The binder covered a surface of a protein kinase domain-containing protein from Clostridium that ran from a glycine-rich loop across several strands to the neighboring loops. Hydrophobic side chains there lay among charged groups and exposed backbone. All structures and effects on binding described here came from computational prediction, not from laboratory tests.

Target sequence: MIGTLLSNRYKILEKIAEGGMGIVYKAKCTLLNRFVAVKILKPEFNNNADFVTRFKREANSIASLSYPTIVSIYDVGSENNINFLVMEYINGKNSKTSNKRKC

Starting sequence of the 92-residue minibinder: NLLIKKLSHRDQMKIILNFLEVYRKYAKENGLGKAYADFYIKFLADDDPADIVREAIKIMKKDPKLYRKYVEFLKKKDPEILKKFLKVYKNN

Structure prediction before any mutation:
């Protein structure tokens, strides 16, 4: 997956998390020049309708419940037997001092 | 934990998404950016919303100010979800 360009738009950069059905990557949206999070259904589940349905249900739940929330589905796709969701990327490395918290 | 799984998938997601909204703002105001990011990434990766609800409850058990902000938010936004959340919160 790393180095793959999905939808001619999302360059997969690095793995940031893994769950039971999917792997979450940091990616760059080449169209908007910004980072995104891309969740990709693991290949072993692509031919199992139950897992594909559950994966799509996650996207639909977020989209149907999302109004001024920080979690937005930017894109949902299937390409070359790759099922993926594109969402906001939040940089967890940036745990700066609590300066900006100034209480 | 079994009480969380008795909630519908939709209700579990409502609890989580509302918590993400409150926690994002709270974390920014209190210098908890890394804690919020860790929770968000876990939410993105995890297959089972019930696990994410459980994690949110653990966070709020450790942070009474965040819990109070979440409850007040839900009172205004979705009182029915508040009722369901409080039931599972009290039993954990």
């Amino acid at each position: 997956m790393i180095g793959t360009l999905l939808s001619n738009r999302y360059k997969i950069l690095e793995k940031i998390a893994e769950g039971g059905m999917g792997i979450v990557y940091k990616a760059k949206c080449t169209l908007l020049n910004r980072f995104v999070a891309v969740k990709i259904l693991k290949p072993e589940f692509n031919n199992n309708a139950d897992f594909v349905t559950r994966f799509k249900r996650e996207a639909n739940s977020i989209a149907s419940l999302s109004y001024p929330t920080i979690v937005s589905i930017y894109d949902v796709g299937s390409e070359n037997n790759i099922n993926f969701l594109v969402m906001e990327y939040i940089n967890g490395k940036n745990s700066k001092t609590s300066n900006k918290r100034k209480c | 934990n079994l009480l969380i799984k008795k909630l519908s998938h939709r209700d579990q997601m409502k609890i989580i998404l509302n918590f993400l909204e409150v926690y994002r703002k709270y974390a920014k105001e209190n210098g908890l950016g890394k804690a919020y990011a860790d929770f968000y990434i876990k939410f993105l990766a995890d297959d089972d919303p019930a696990d994410i609800v459980r994690e949110a409850i653990k966070i709020m058990k450790k942070d009474p100010k965040l819990y109070r902000k979440y409850v007040e938010f839900l009172k205004k936004k979705d009182p029915e979800i508040l009722k369901k959340f409080l039931k599972v919160y009290k039993n954990n």

At the start, the binder's second helix lay along the target's Ser61, Leu65 and Val71. Its third helix crossed the target's Ile90, Glu88, Met87 and Val24, and the following loop reached Gly20 and Met21. Each variant was made from the working design, the best one so far, and compared with it.

## Variant 1: E21Q and L44Y

The binder's Glu21, in the second helix, only grazed the target's Tyr67, Pro68 and Thr69. Leu44, in the third helix, rested against the target's Val24 and Met87 and made a backbone hydrogen bond to Lys39. Checked in silico, E21Q with L44Y looked like a downgrade.

Gln21 met the target's Ile70, while Tyr44 kept Lys39 and Met87 but lost Val24. Elsewhere, the binder's Gly33 gained a backbone hydrogen bond to the target's Asn94, and its Tyr40 left Val71. The large phenol ring may have fitted poorly where leucine had sat, although this pair did not separate the swaps.

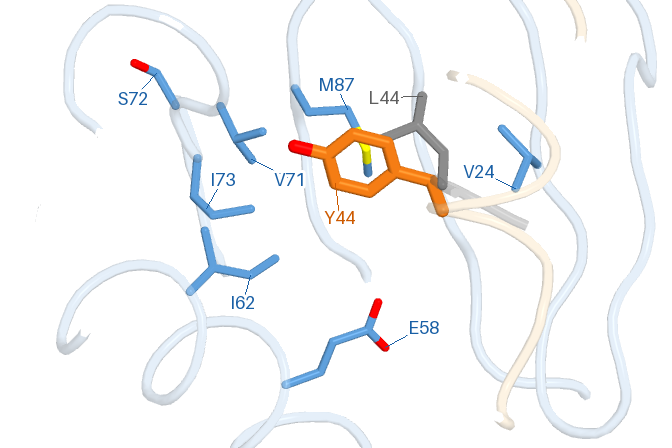
L44Y is shown near the target's Val24, Val71 and Met87, with the old side chain gray, the new one orange and the target's residues blue. Dashes in these pictures mark polar contacts in a single prediction; the text follows the consensus of the predictions, so the two can differ.

## Variant 2: K34H and Y40F

Both positions lay in the binder's third helix. Lys34 brushed the target's Gly92 and Ser95, whereas Tyr40 lay against Val71, Glu88 and Ile90 and hydrogen-bonded to the Glu88 backbone. With K34H and Y40F in place, the binder was predicted to underperform the working design by a wide margin.

His34 made no lasting contact. Phe40 kept the target's Val71 and Ile90 but lost Glu88 altogether. Phenylalanine lacks tyrosine's hydroxyl, so the missing hydrogen bond was a plausible cause, though K34H could have contributed.

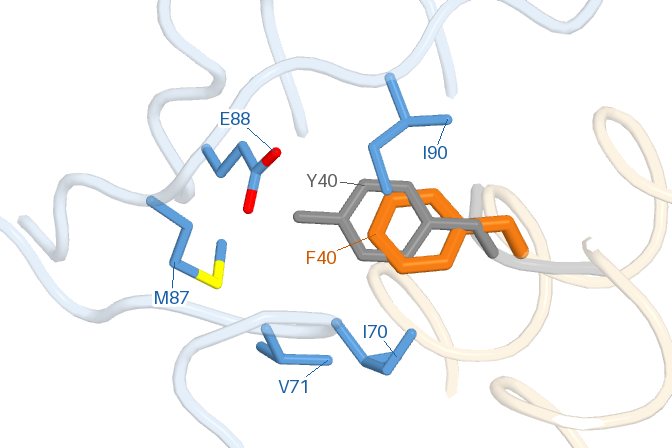
Y40F is shown beside the target's Val71, Glu88 and Ile90.

## Variant 3: M13L and D47Y

The binder's Met13, in the second helix, touched the target's Ser61. Asp47, in the loop after the third helix, nestled against the target's Gly20 and Met21 and hydrogen-bonded to their backbone. The variant seemed, by prediction, to bind less strongly than the working design.

Leu13 added the target's Leu65 to its contacts. Tyr47 still touched Gly20 and Met21 and reached Arg54, but the hydrogen bonds disappeared, as did the contact between the binder's Tyr40 and Val71. The added packing apparently did not make up for what was lost.

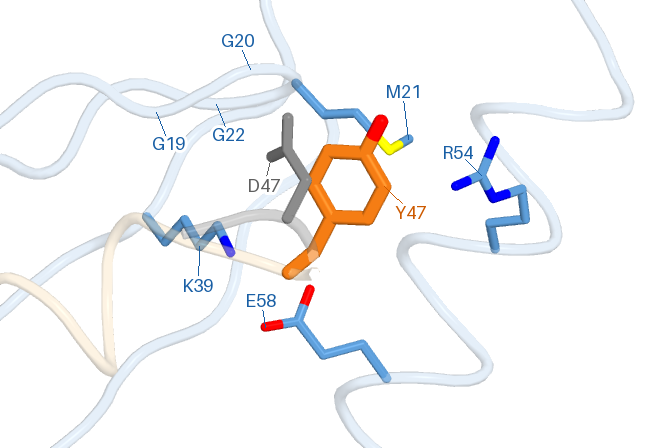
D47Y is shown with the target's Gly20, Met21 and Arg54.

## Variant 4: L44N

This swap replaced the binder's Leu44, which contacted the target's Val24, Met87 and Lys39, with asparagine. The computed call for L44N was that binding fell sharply.

The binder could no longer be placed reliably on the target, so no new contacts could be assigned. Asparagine is close to leucine in size but polar, and burying its amide against valine and methionine was probably costly.

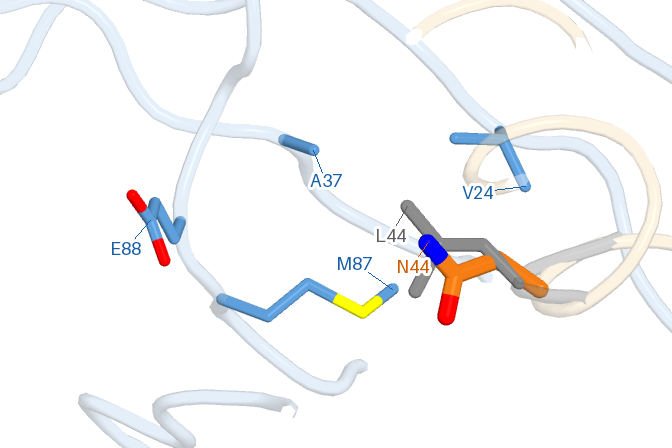
L44N is shown with the target's Val24, Ala37 and Met87.

## Variant 5: K14R

The binder's Lys14, in the second helix, leaned on the target's Leu65. Introducing K14R left the predicted affinity about where it had been.

Arg14 made the same contact. Both residues carry a positive charge at the end of a long chain, and either chain could presumably lie against leucine. The swap was not carried forward.

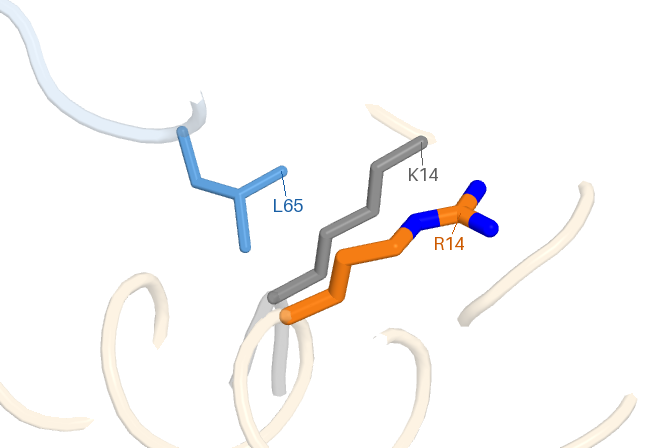
K14R is shown next to the target's Leu65.

## Variant 6: E21Q and L44I

The binder's Glu21, at the fringe of the target's Tyr67 to Thr69, again became glutamine. Leu44, against the target's Val24 and Met87, became isoleucine. In silico, the pair looked like a wash.

Gln21 met the target's Ile70, and Ile44 preserved leucine's contacts, including the backbone bond to Lys39. The binder's Arg24 gained a hydrogen bond to the Thr69 backbone, while its Tyr40 lost Val71. Variant 1 differed only at position 44, so its decline pointed to the tyrosine, and the site appeared to suit a medium-sized aliphatic side chain. Neither swap was kept.

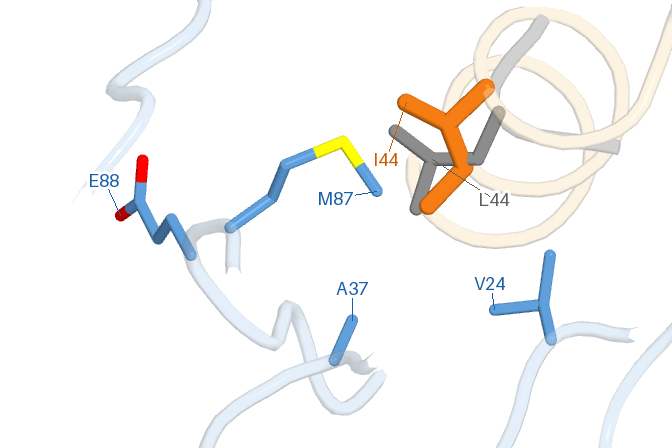
L44I is shown with the target's Val24, Ala37 and Met87.

## Variant 7: D47Q

The binder's Asp47, hydrogen-bonded to the backbone of the target's Gly20 and Met21, was changed on its own. With D47Q in place, the binder underperformed the working design in the prediction.

Gln47 touched only Met21 and, like the earlier tyrosine, lost the hydrogen bonds. A short carboxylate is well suited to accepting bonds from the backbone NH groups of a glycine-rich loop, and the longer, neutral amide evidently could not reproduce that arrangement.

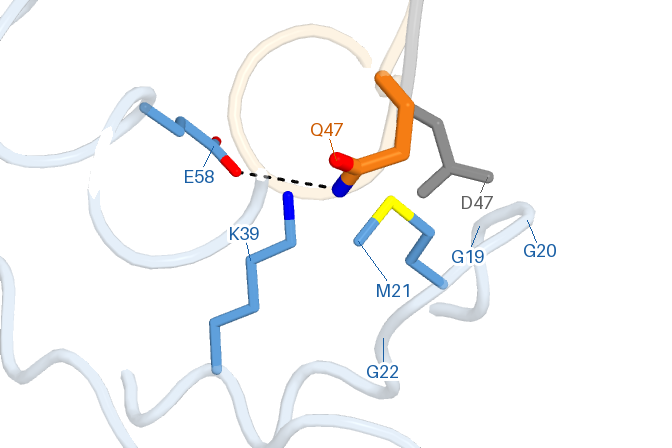
D47Q is shown along the target's Gly19, Gly20, Met21 and Gly22.

## Variant 8: Y36M

The binder's Tyr36, in the third helix, rested on the target's Ile90. The Y36M variant appeared to bind about as strongly as the working design in the model.

Met36 only skimmed the target's Ile70 and Ile90. Since the looser contact cost nothing evident, the ring at this position probably contributed little. The working design retained tyrosine.

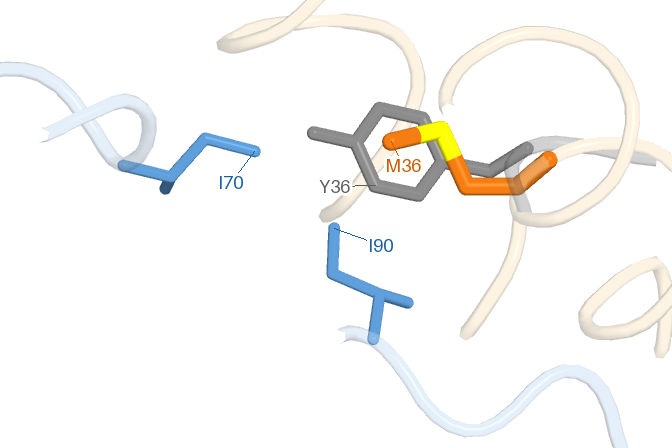
Y36M is shown with the target's Ile70 and Ile90.

## Variant 9: E21R and Y40R

Arginine replaced both the binder's Glu21, loosely associated with the target's Tyr67 to Thr69, and Tyr40, which contacted Val71, Glu88 and Ile90. For this pair, predicted binding was down.

Arg21 touched the target's Ile70. Arg40 kept Ile90 and the bond to the Glu88 backbone and added a salt bridge to Glu88, but it lost Val71. The binder's Leu44 also slipped off Val24. A salt bridge may have been a poor substitute for the ring's packing, although E21R confounded that reading.

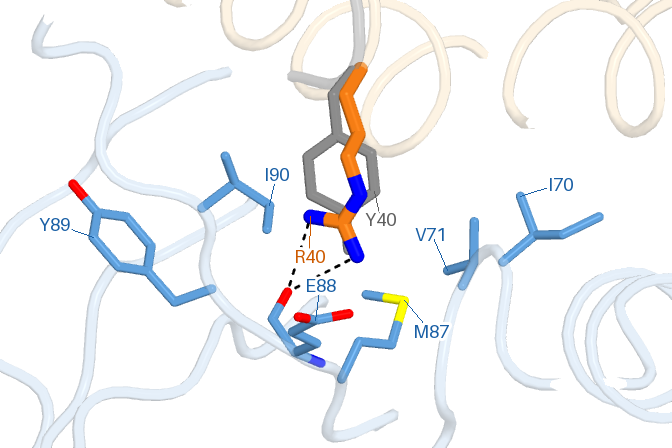
Y40R is shown with the target's Val71, Glu88 and Ile90.

## Variant 10: L17E and G31R

The binder's Leu17, in the second helix, sat against the target's Leu65 and Val71. Gly31, in the loop before the third helix, had no consistent contact. Introducing L17E and G31R raised the predicted affinity, and this variant became the working design.

Glu17 lay along the target's Leu65, Ser66 and Tyr67 and hydrogen-bonded to Ser66. Arg31 rested on the target's Asn94 and made a backbone hydrogen bond with it, as did the binder's Gly33. The binder's Glu21 also settled onto Tyr67 and its Ile41 onto Ile16, while Lys14 lost Leu65, Phe43 lost Ile62 and Leu44 lost Val24. The binder seemed to have shifted toward polar partners on the target's loops, but neither swap could be credited alone.

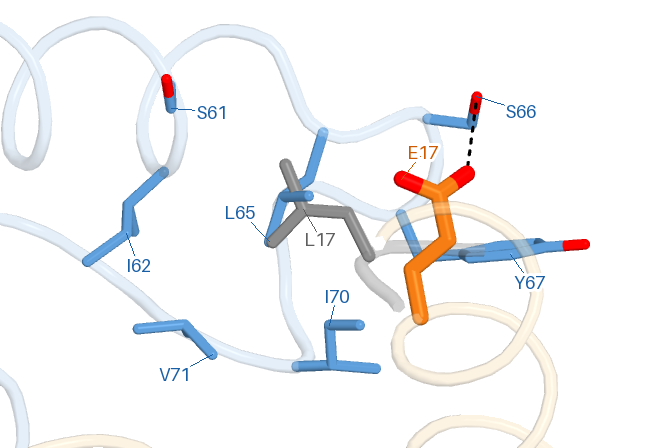
L17E is shown with the target's Leu65, Ser66, Tyr67 and Val71.

## Variant 11: L44Q

In the new working design, the binder's Leu44 touched the target's Met87 and kept its backbone bond to Lys39. Checked computationally, L44Q looked like a severe downgrade.

The prediction gave no dependable placement for the binder. Glutamine thus behaved like asparagine, suggesting that the site needed a nonpolar side chain even without the Val24 contact.

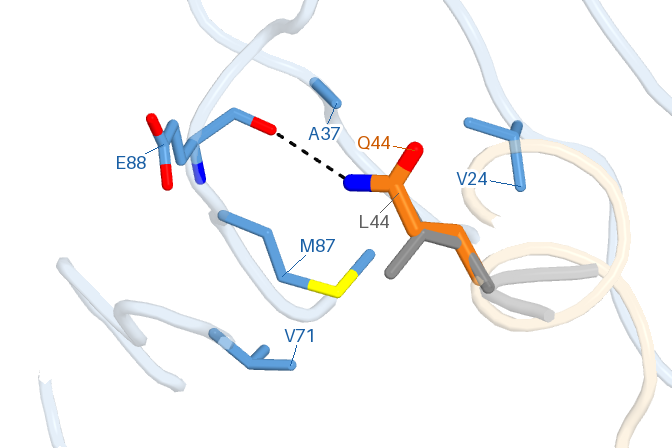
L44Q is shown with the target's Val24, Val71 and Met87.

## Variant 12: R31Y and F43I

The binder's Arg31 engaged the target's Asn94 through packing and a backbone hydrogen bond. Phe43, in the third helix, lay on the target's Val71. With R31Y and F43I in place, the binder was predicted to fall short of the working design.

Tyr31 touched Asn94 without the hydrogen bond, and Ile43 scarcely reached Ile70 and Val71. The binder's Glu17 gained Ile70 but lost Leu65 and its bond to Ser66, and its Asn18 lost a bond to Tyr67. Leu44 gained Val24 and Val71. Either swap might have moved the binder enough to disturb the polar contacts.

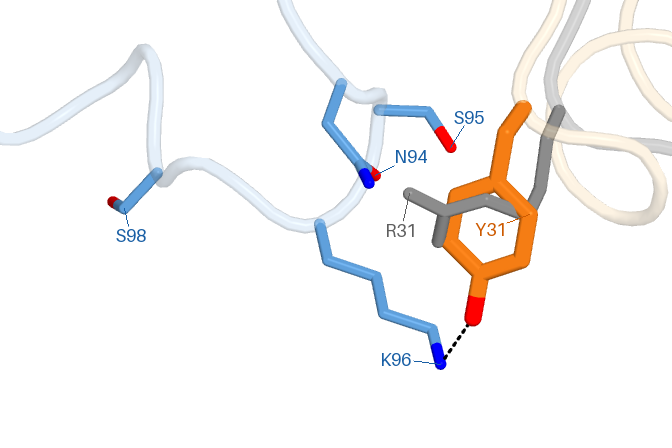
R31Y is shown near the target's Asn94, Ser95 and Lys96.

## Variant 13: A37E

The binder's Ala37, in the third helix, sat against the target's Ile90. The A37E variant was modelled as binding less strongly than the working design.

Glu37 instead touched the target's Asn91 and Gly92 and hydrogen-bonded to the Gly92 backbone, and the binder's Arg24 gained a bond to Thr69. However, the binder's Arg31 and Gly33 both lost Asn94. The longer, charged side chain probably held that part of the binder away from the target's loop.

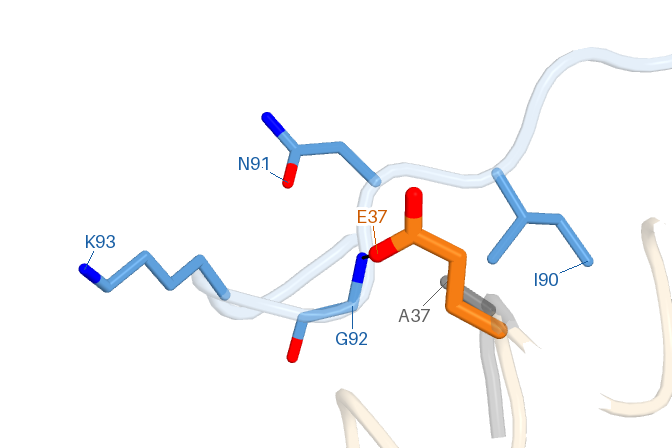
A37E is shown with the target's Ile90, Asn91 and Gly92.

## Variant 14: A45M

The binder's Ala45, in the third helix, contacted the target's Ala17. The computed verdict on A45M was that binding dropped steeply.

No trustworthy model of the complex emerged. Contact between alanines implies a close approach, so there was probably no room for methionine, despite its hydrophobic character.

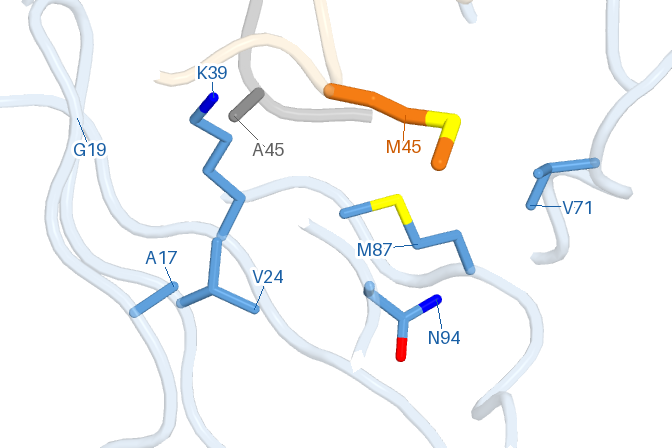
A45M is shown near the target's Ala17, Gly19 and Val24.

## Variant 15: G33N and Y40F

The binder's Gly33, early in the third helix, made a backbone hydrogen bond to the target's Asn94. Tyr40 contacted the target's Val71 and Ile90 and bonded to the Glu88 backbone. Introducing G33N and Y40F greatly lowered the predicted affinity.

Asn33 kept the Asn94 bond, touched the target's Gly92 to Asn94 and added a bond to the Lys93 backbone. Phe40 again lost Glu88. Y40F had now accompanied a large decline with different partner swaps, which strengthened the case for the hydroxyl without isolating it.

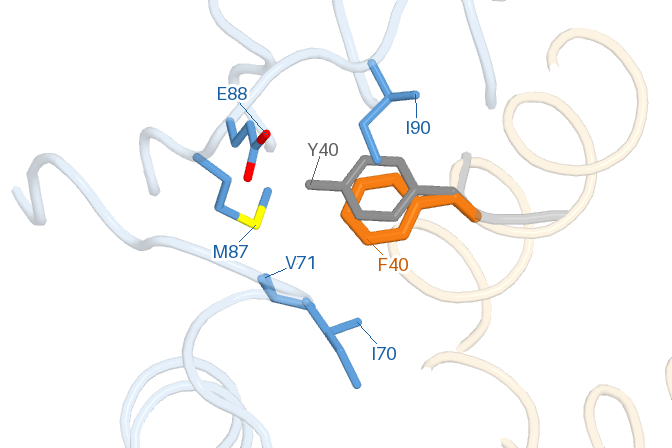
Y40F is shown with the target's Val71, Met87, Glu88 and Ile90.

## Variant 16: R31N and L44Y

The binder's Arg31 held the target's Asn94, and its Leu44 contacted Met87 and the target's Lys39. In silico, R31N with L44Y looked like a major downgrade.

The binder's position on the target became uncertain. Tyrosine at 44 had already been implicated in variant 1, and shortening Arg31 may have compounded the problem, but no contacts were available to confirm this.

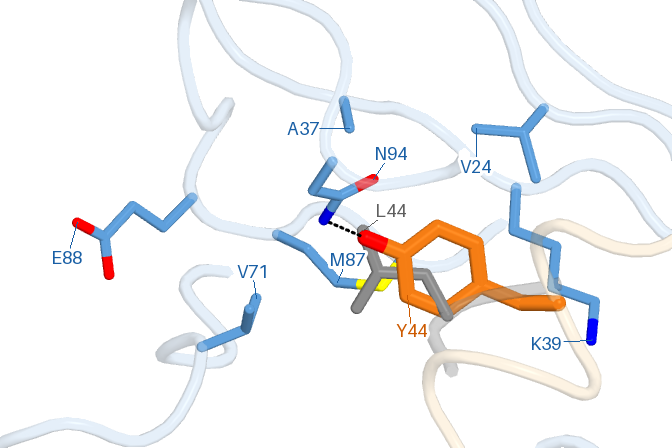
L44Y is shown with the target's Val24, Lys39, Val71 and Met87.

## Variant 17: L20M

The binder's Leu20, in the second helix, rested against the target's Ile70. With L20M in place, the binder was predicted to outperform the working design, and the swap was kept.

Met20 also contacted Ile70. In addition, the binder's Glu17 reached Ile70, its Arg24 hydrogen-bonded to Thr69 and its Leu44 met Val71. The unbranched, flexible methionine may have let the helices settle more closely, though its own contacts did not explain the gain.

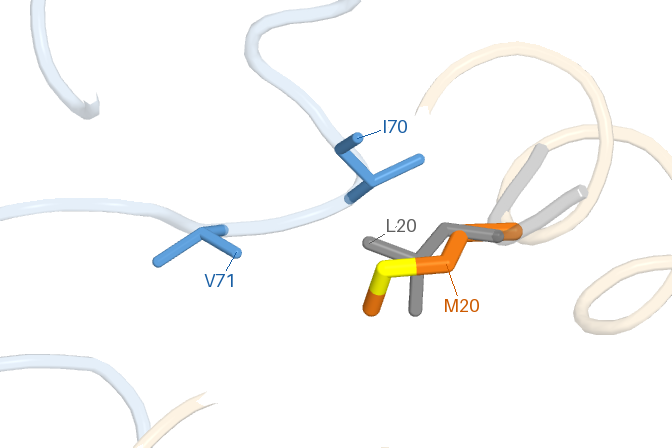
L20M is shown with the target's Ile70 and Val71.

## The final design

Variant 17 was the best design overall, carrying L17E, L20M and G31R. It was predicted to bind far better than the starting design, and its interface was modelled with confidence.

Final sequence: NLLIKKLSHRDQMKIIENFMEVYRKYAKENRLGKAYADFYIKFLADDDPADIVREAIKIMKKDPKLYRKYVEFLKKKDPEILKKFLKVYKNN

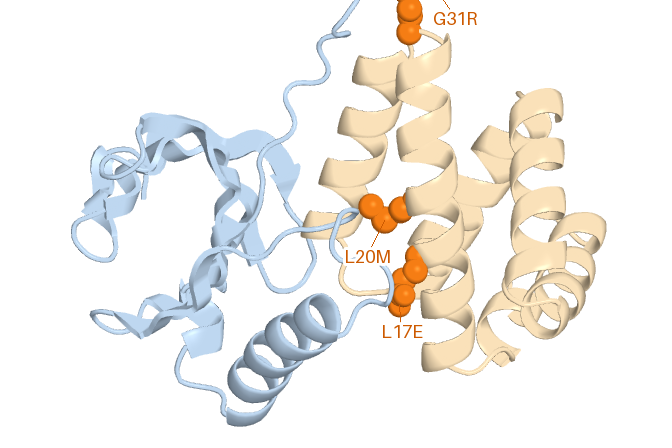
The whole final complex is shown with the target pale blue, the binder pale orange and the side chains that differ from the start as orange spheres.

## What the predictions favored

The binder's third helix and the loop after it held the most sensitive positions. The predictions favored a medium-sized aliphatic residue at 44, facing the target's Met87 and Val71, with leucine preferred to amides or tyrosine and isoleucine tolerated. They favored alanine at 37 and 45, close to the target's Ile90 and Ala17, and aspartate at 47 for the backbone of Gly20 and Met21. Tyrosine at 40 combined hydrophobic packing with a bond to the target's Glu88 backbone, although it was only ever changed alongside another swap.

Around this core, the predictions favored methionine at 20 against the target's Ile70. They also favored, as a pair, glutamate at 17 for the target's Ser66 and arginine at 31 for Asn94. Binder positions 14 and 36 tolerated the swaps tried. The changes to avoid were polar or bulky side chains at 44, larger ones at 37 and 45, and those that gave up the hydrogen bonds from 40 or 47, even when new contacts formed elsewhere.